# Side-chain replacements in a minibinder against ribosomal protein bL21

The starting design was a 91-residue minibinder that laid its first and third helices against strands and loops of bL21, a protein of the bacterial large ribosomal subunit.

Target sequence: MYAVIESGGKQHRVTEGEILQLEKLKAGAGDEVTFDRILLVGEGESVKIGTPYIEGGQVTAEVLKQSRGSKIKVVKFNRRKHFQKTQGHRQSFTEVKITGIKG

Starting binder sequence: GPMSDEEAAARITAAAHEELRKLRANGESRAEAYRRFNRAIRRMRRRLRRGGVSPERVRMYVIKLYWAGDMLIENYFRRRRAAADDDDDDQ

Computed backbone of the complex, before any changes:
């Protein structure tokens, strides 16, 4: 089963058991977080589309760690202009493990 | 009046399944499937705009179509790969 969640202004395709990095969340390591902004849910060949979100949809995850990104800029290889537009931002993130998808 | 969210979602769902149906019927390669799917996305964008859907909502539904179709296409190819592996190990 797959879901696409909206978190931190970005979309993330997730599956149960997947580990991913999200925009910083207010939670501690070991905490359970719940996402209710589910854009779509799919299982096999079945797809449900939210209008705008799946009613009764829920994705749960366990916070694995809170991290502050290094001062190293995010660079995409083979893109010359990215080297010229270094952002001074530190990238904070929350790493989570998806524990359940209901939708 | 403007196309409702329910109508847009129904059209997106139907489009994603139609692209999967064509993939199965034609036996397309991964590259061919995504090339055809990209054309379907462009057609849906135009349809939504002509249906009076705001630019922000058009973007959101196009994103939803992208993810729905990508999931179905990737699942199709993953299943074919898994089936081939199982045939090799069949008892």

Binder helix 1 ran along target residues E45, I49 and T51. Helix 3 covered the target's hydrophobic V4, L39, L40 and V47 and reached its Y2, Q11 and R13. All structures and outcomes described here were computed predictions, untested by experiment. Below, residues belong to the binder unless assigned to the target.

1. Were the starting design to take on L20T/R79S, the predicted result would be a large loss of binding. L20 in helix 1 had rested against target E45, and R79 in helix 3 had grazed target G44 and E45. Neither smaller polar residue held a contact. Reduced coverage of this loop may have outweighed the contacts H17 and A68 gained with target V47.

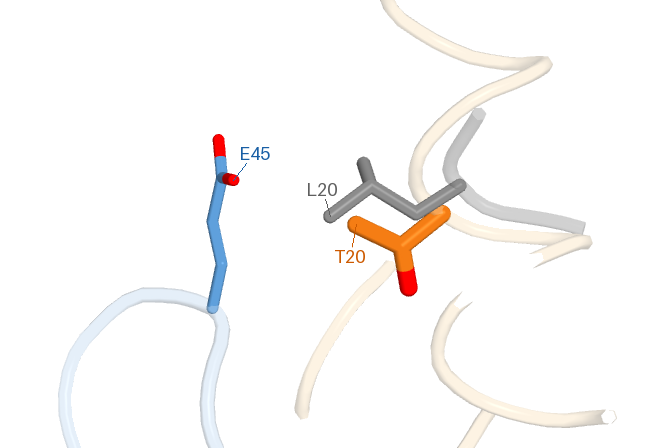
L20T is shown beside target E45, with the old side chain gray, the new one orange and the target blue. Only one of the repeated predictions is pictured each time, with dashes for its possible hydrogen bonds; some don't hold up in repeat predictions, and the text doesn't count them.

2. With D70Q, the binder was expected to bind more tightly than the starting design. D70 in helix 3 had formed a salt bridge with target R13, whereas Q70 had no stable contact in this model. The contacts did not explain the gain, although a neutral amide may cost less to shield from water than a carboxylate. This became the best design so far.

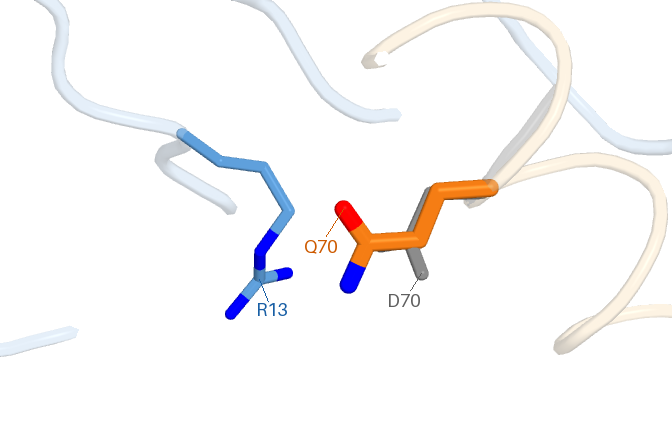
D70Q is shown with target R13.

3. L20I/L72Y/N75E amounted to a large predicted downgrade from the D70Q design. L20, L72 and N75 had together covered target G44, E45 and V47, and the variant could not be placed reliably on the target. A bulky ring or an added negative charge near target E45 might have been responsible, but the replacements were not separated.

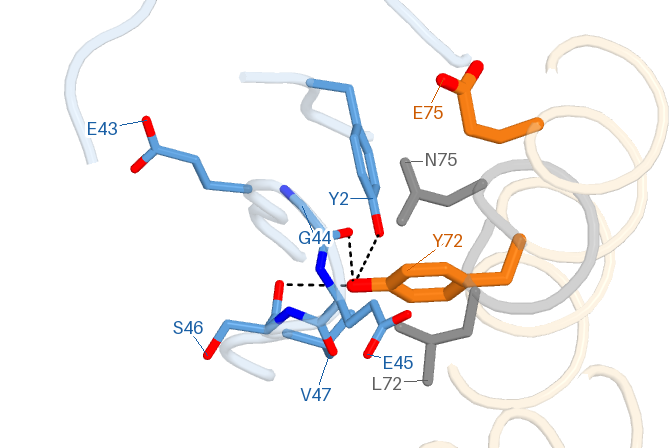
L72Y/N75E is shown with target Y2 and E43 through V47.

4. M71Y probably left the binder binding less tightly than the best design so far, according to the prediction. M71 in helix 3 had lain against target Y2 and R13. Tyrosine traded target R13 for G42, E43 and G44, hydrogen bonding to the backbone there. L20 and N75 lost their contacts, suggesting that the ring disturbed the fit around the target loop.

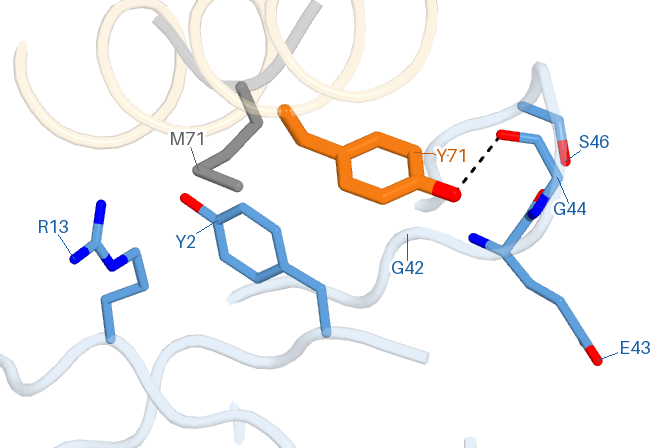
M71Y is shown with target Y2, R13, G42, E43, G44 and S46.

5. Checked in silico, M71F looked like a downgrade from the best design so far. Phenylalanine kept target Y2 but left target R13 for G42, E43, G44 and V47, while N75 lost target G44. Since both aromatic replacements fared worse, ring bulk was a likelier cause than the tyrosine hydroxyl.

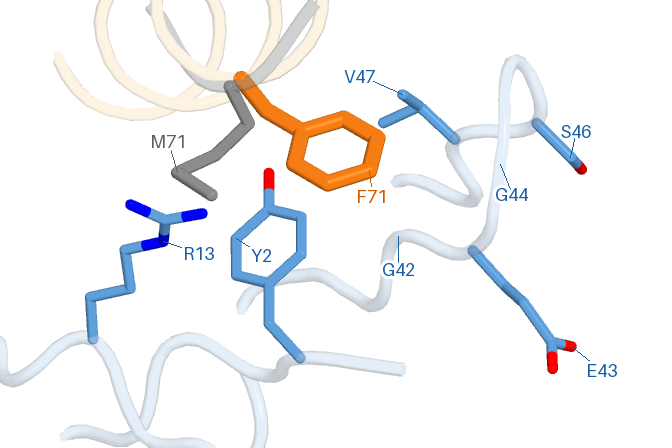
M71F is shown with target Y2, R13, G42 through G44, S46 and V47.

6. M71I/N75G was classified as affinity-enhancing in the prediction, relative to the D70Q design. I71 preserved the contacts with target Y2 and R13, while G75 gave up target G44. H17 gained contact with target S46 and a hydrogen bond to the backbone of target V47, a residue A68 now also touched. More compact side chains may have let the helices settle closer. Both replacements were carried forward with D70Q.

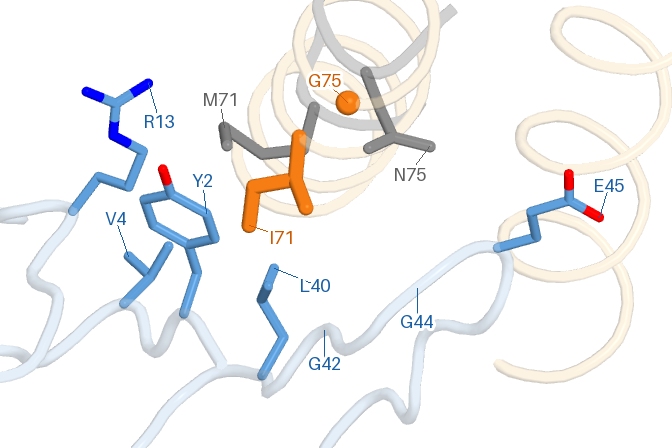
M71I/N75G is shown with target Y2, V4, R13, L40, G42, G44 and E45.

7. Were the best design so far to acquire L20N/R78G, a large loss of binding would be expected. N20 only brushed target E45, and G78 in helix 3 lost the hydrogen bond and packing that arginine had made with target Y2. M60 and K64 also lost target L39 and L40, respectively, although W67 gained contacts. Either replacement could have loosened the interface, and glycine can also weaken a helix.

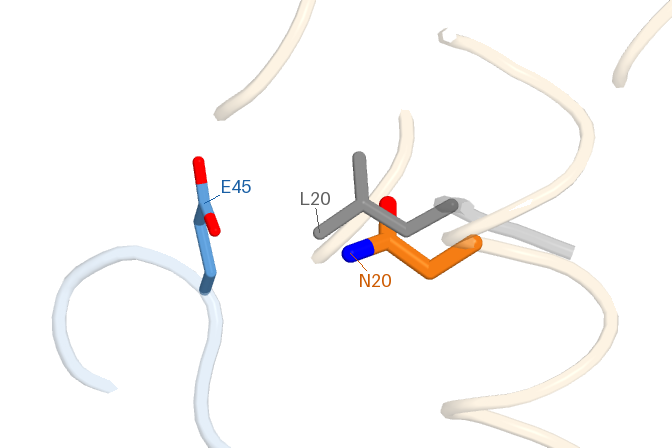
L20N is shown with target E45.

8. With F77A, the binder was expected to bind far less tightly than the best design so far. Neither residue at this helix 3 position made a lasting target contact, and the shifts elsewhere, including M60 leaving target L39, offered no clear explanation. The ring may have supported the binder's own fold.

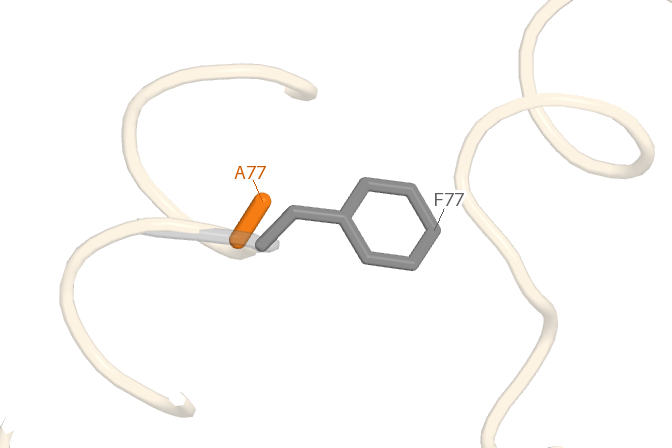
F77A is shown with no target residue near enough to draw.

9. H17Y/Q70E represented a large downgrade in modelled binding from the best design so far. Y17 in helix 1 kept the contacts with target S46 and V47 but lost the hydrogen bond to the backbone of target E45. Q70 had by now been hydrogen bonded to target R13, which E70 scarcely reached. As in design 2, an acid opposite this arginine brought no evident benefit, though H17Y confounded the comparison.

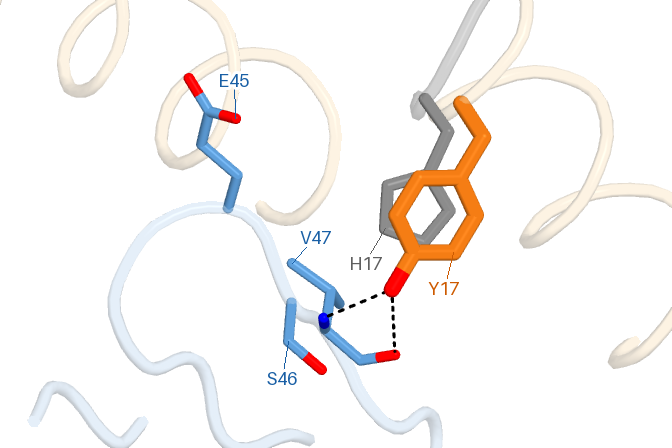
H17Y is shown with target E45, S46 and V47.

10. S4T/D5H/W67F probably tightened binding over the best design so far, as modelled. T4, in a loop, had no persistent target contact. H5 in helix 1 kept target T51 and added P52, while F67 in helix 3 kept target V4 and R13 and added Q11. E6 gained target T51, though H17 and M60 lost some contacts. Histidine against proline, or a smaller ring on the target strands, might have improved the fit. All three replacements were carried forward.

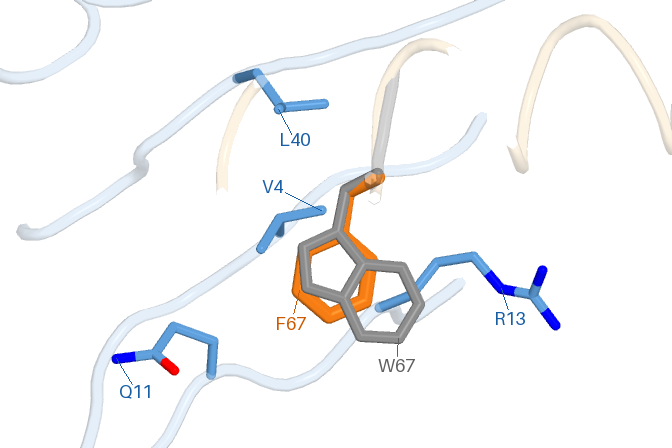
W67F is shown with target V4, Q11, R13 and L40.

11. In silico, E6P/R59Y/I71F looked like a large downgrade from design 10. P6 still met target T51, and Y59 in helix 3, like the arginine before it, only skimmed the target. F71 spread beyond target Y2 and G42 onto E43, G44 and V47, while L20 lost target E45. This echoed the earlier aromatics at position 71, although proline could also have strained helix 1.

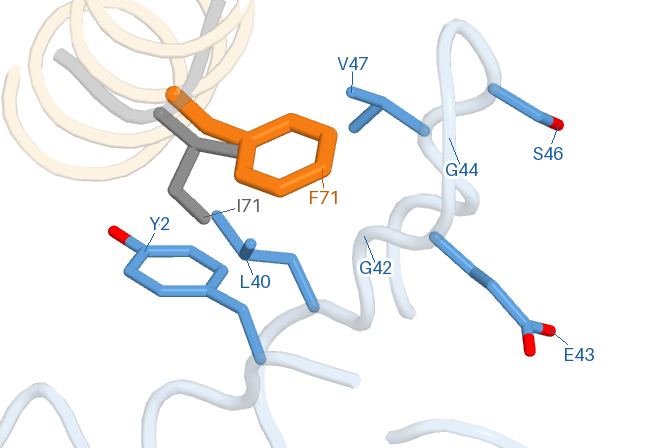
I71F is shown with target Y2, L40, G42 through G44, S46 and V47.

12. L20I/R59D/L72Q was classified by computation as strongly affinity-reducing against the best design so far. No reliable binding arrangement emerged. L20 had leaned on target E45, and L72 on target E45 and V47, while R59 had been peripheral. Design 3 had also replaced both leucines, suggesting that their shape and nonpolar surface suited this patch.

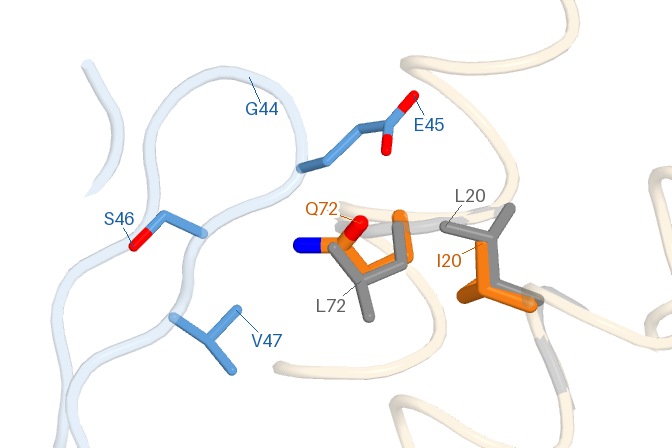
L20I/L72Q, laid onto the earlier design's pose, is shown with target G44 through V47.

13. Were R24G/K64H introduced into the best design so far, predicted binding would fall sharply. R24 in helix 1 had formed a salt bridge with target E45. K64 in helix 3 had stretched across target L39, L40 and I49 to hydrogen bond with the backbone of target G50 and P52. The variant's placement was uncertain, plausibly because both helices lost an anchor.

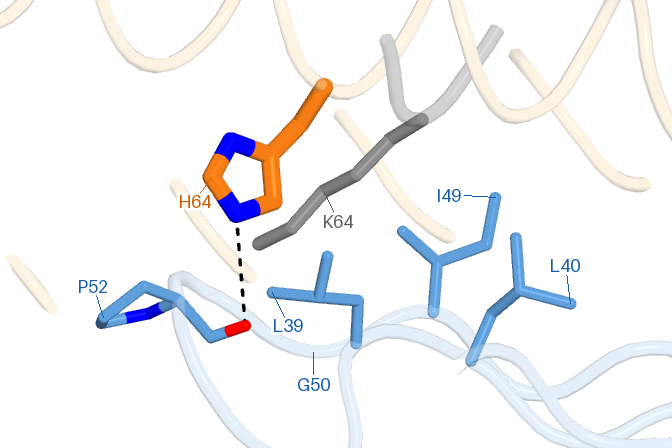
K64H is shown with target L39, L40, I49, G50 and P52.

14. With A9V/I71E, the binder was expected to bind much less tightly than the best design so far. A9 in helix 1 had sat against target I49, and I71 against target Y2 and G42. The variant had no dependable docking position. Valine may have crowded a close fit, or glutamate may have been repelled by target E43 and E45.

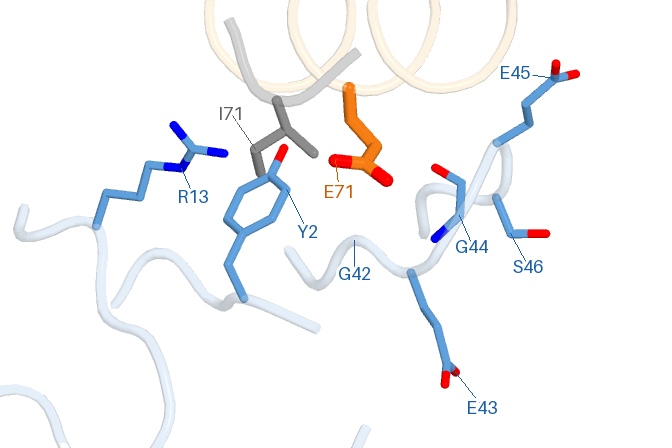
I71E is shown with target Y2, R13 and G42 through S46.

15. H5Y/R24N/F67S amounted to a severe predicted downgrade from the best design so far. The model could not settle on a complex. The replacements altered the H5 contact with target T51 and P52, removed the charge pairing with target E45, and took away the ring covering target V4, Q11 and R13. Their individual costs remained unresolved.

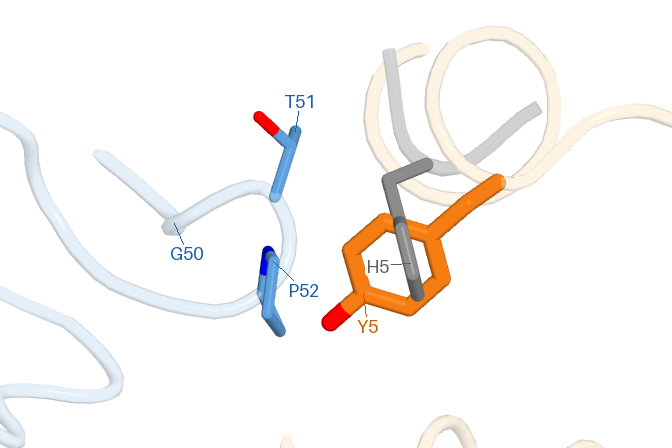
H5Y is shown with target G50, T51 and P52.

16. I12V/I63V probably left predicted binding about as tight as in the best design so far. V12 in helix 1 still met target I49, and V63 in helix 3 still met target Q11. Both sites apparently tolerated a shorter branched side chain. Added contacts from H17 and Y61 brought no net gain, and the replacements were not kept.

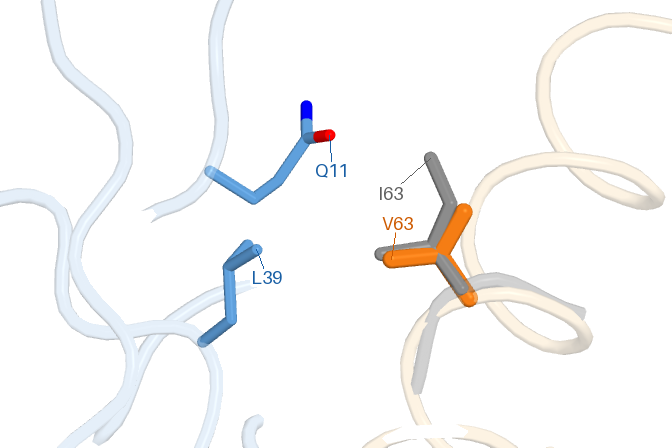
I63V is shown with target Q11 and L39.

17. Checked computationally, E6D/R79T looked like a downgrade from the best design so far. The shorter D6 only grazed target T51, where E6 had made full contact. T79 lost the packing and salt bridge that R79 had by then formed with target E45. Reach probably mattered at one or both sites.

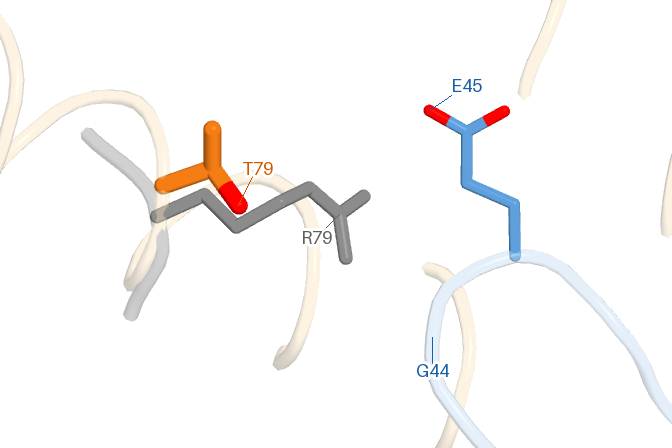
R79T is shown with target G44 and E45.

18. The predicted classification of H5L/E6H was affinity-reducing, relative to the best design so far. Both new residues still touched target T51, but L5 lacked the contact with target P52. A flat ring may have suited that proline better, although the loss of charge at position 6 could also have contributed.

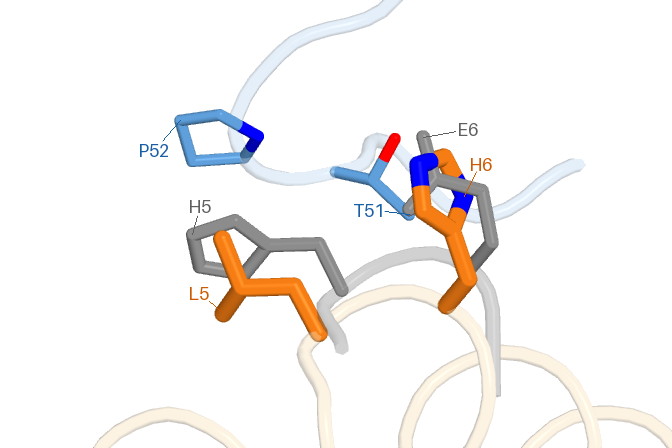
H5L/E6H is shown with target T51 and P52.

19. Were the best design so far to take on K64L/E74R, the computed result would be a large loss of binding. L64 touched target V4 and L39 but lost target L40 and I49, along with the hydrogen bonds to target G50 and P52. R74 in helix 3 gained a hydrogen bond to target Y2, where E74 had lacked a stable contact. With design 13, this suggested that position 64 needed lysine's long chain and terminal amine, though neither design isolated it.

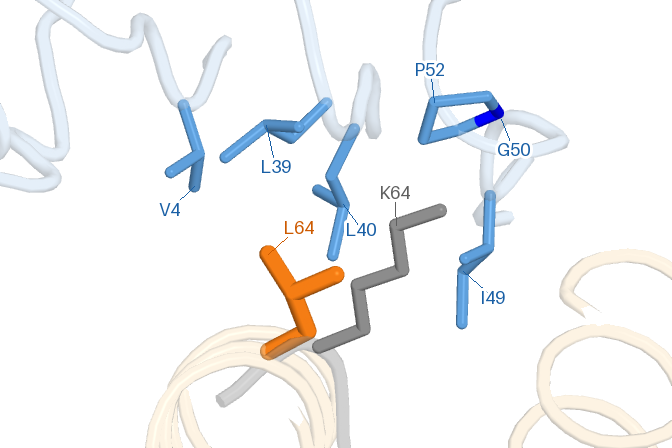
K64L is shown with target V4, L39, L40, I49, G50 and P52.

The best design overall was design 10, carrying S4T/D5H/W67F/D70Q/M71I/N75G. It was predicted to bind far better than the starting design, and its interface was modelled with confidence.

Final binder sequence: GPMTHEEAAARITAAAHEELRKLRANGESRAEAYRRFNRAIRRMRRRLRRGGVSPERVRMYVIKLYFAGQILIEGYFRRRRAAADDDDDDQ

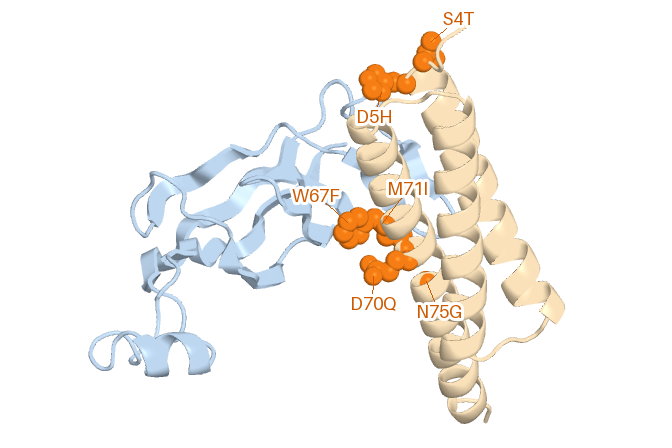
The final complex is shown with the target pale blue, the binder pale orange and the side chains that differ from the start as orange spheres.

On helix 3, the predictions favored a lysine at 64 that crossed target L39, L40 and I49 and hydrogen bonded to the loop backbone beyond. They favored neutral glutamine over aspartate at 70, opposite target R13, and a nonaromatic hydrophobic residue at 71, against target Y2. F67 over target V4, G75, and H5 against target T51 and P52 belonged to favored combinations, without individual credit. Around target E45 and V47, the preferred designs retained H17, leucines at 20 and 72, and arginines at 24 and 79, with R78 bonding to target Y2 and a small A9 facing target I49. That evidence also came from grouped replacements.

The predictions disfavored aromatic rings at 71, despite their added contacts, and removal of F77, despite its lack of any. Designs that replaced K64, put an acid at 71 or shortened the side chains around target E45 also fared worse, whereas valine at 12 and 63 was tolerated.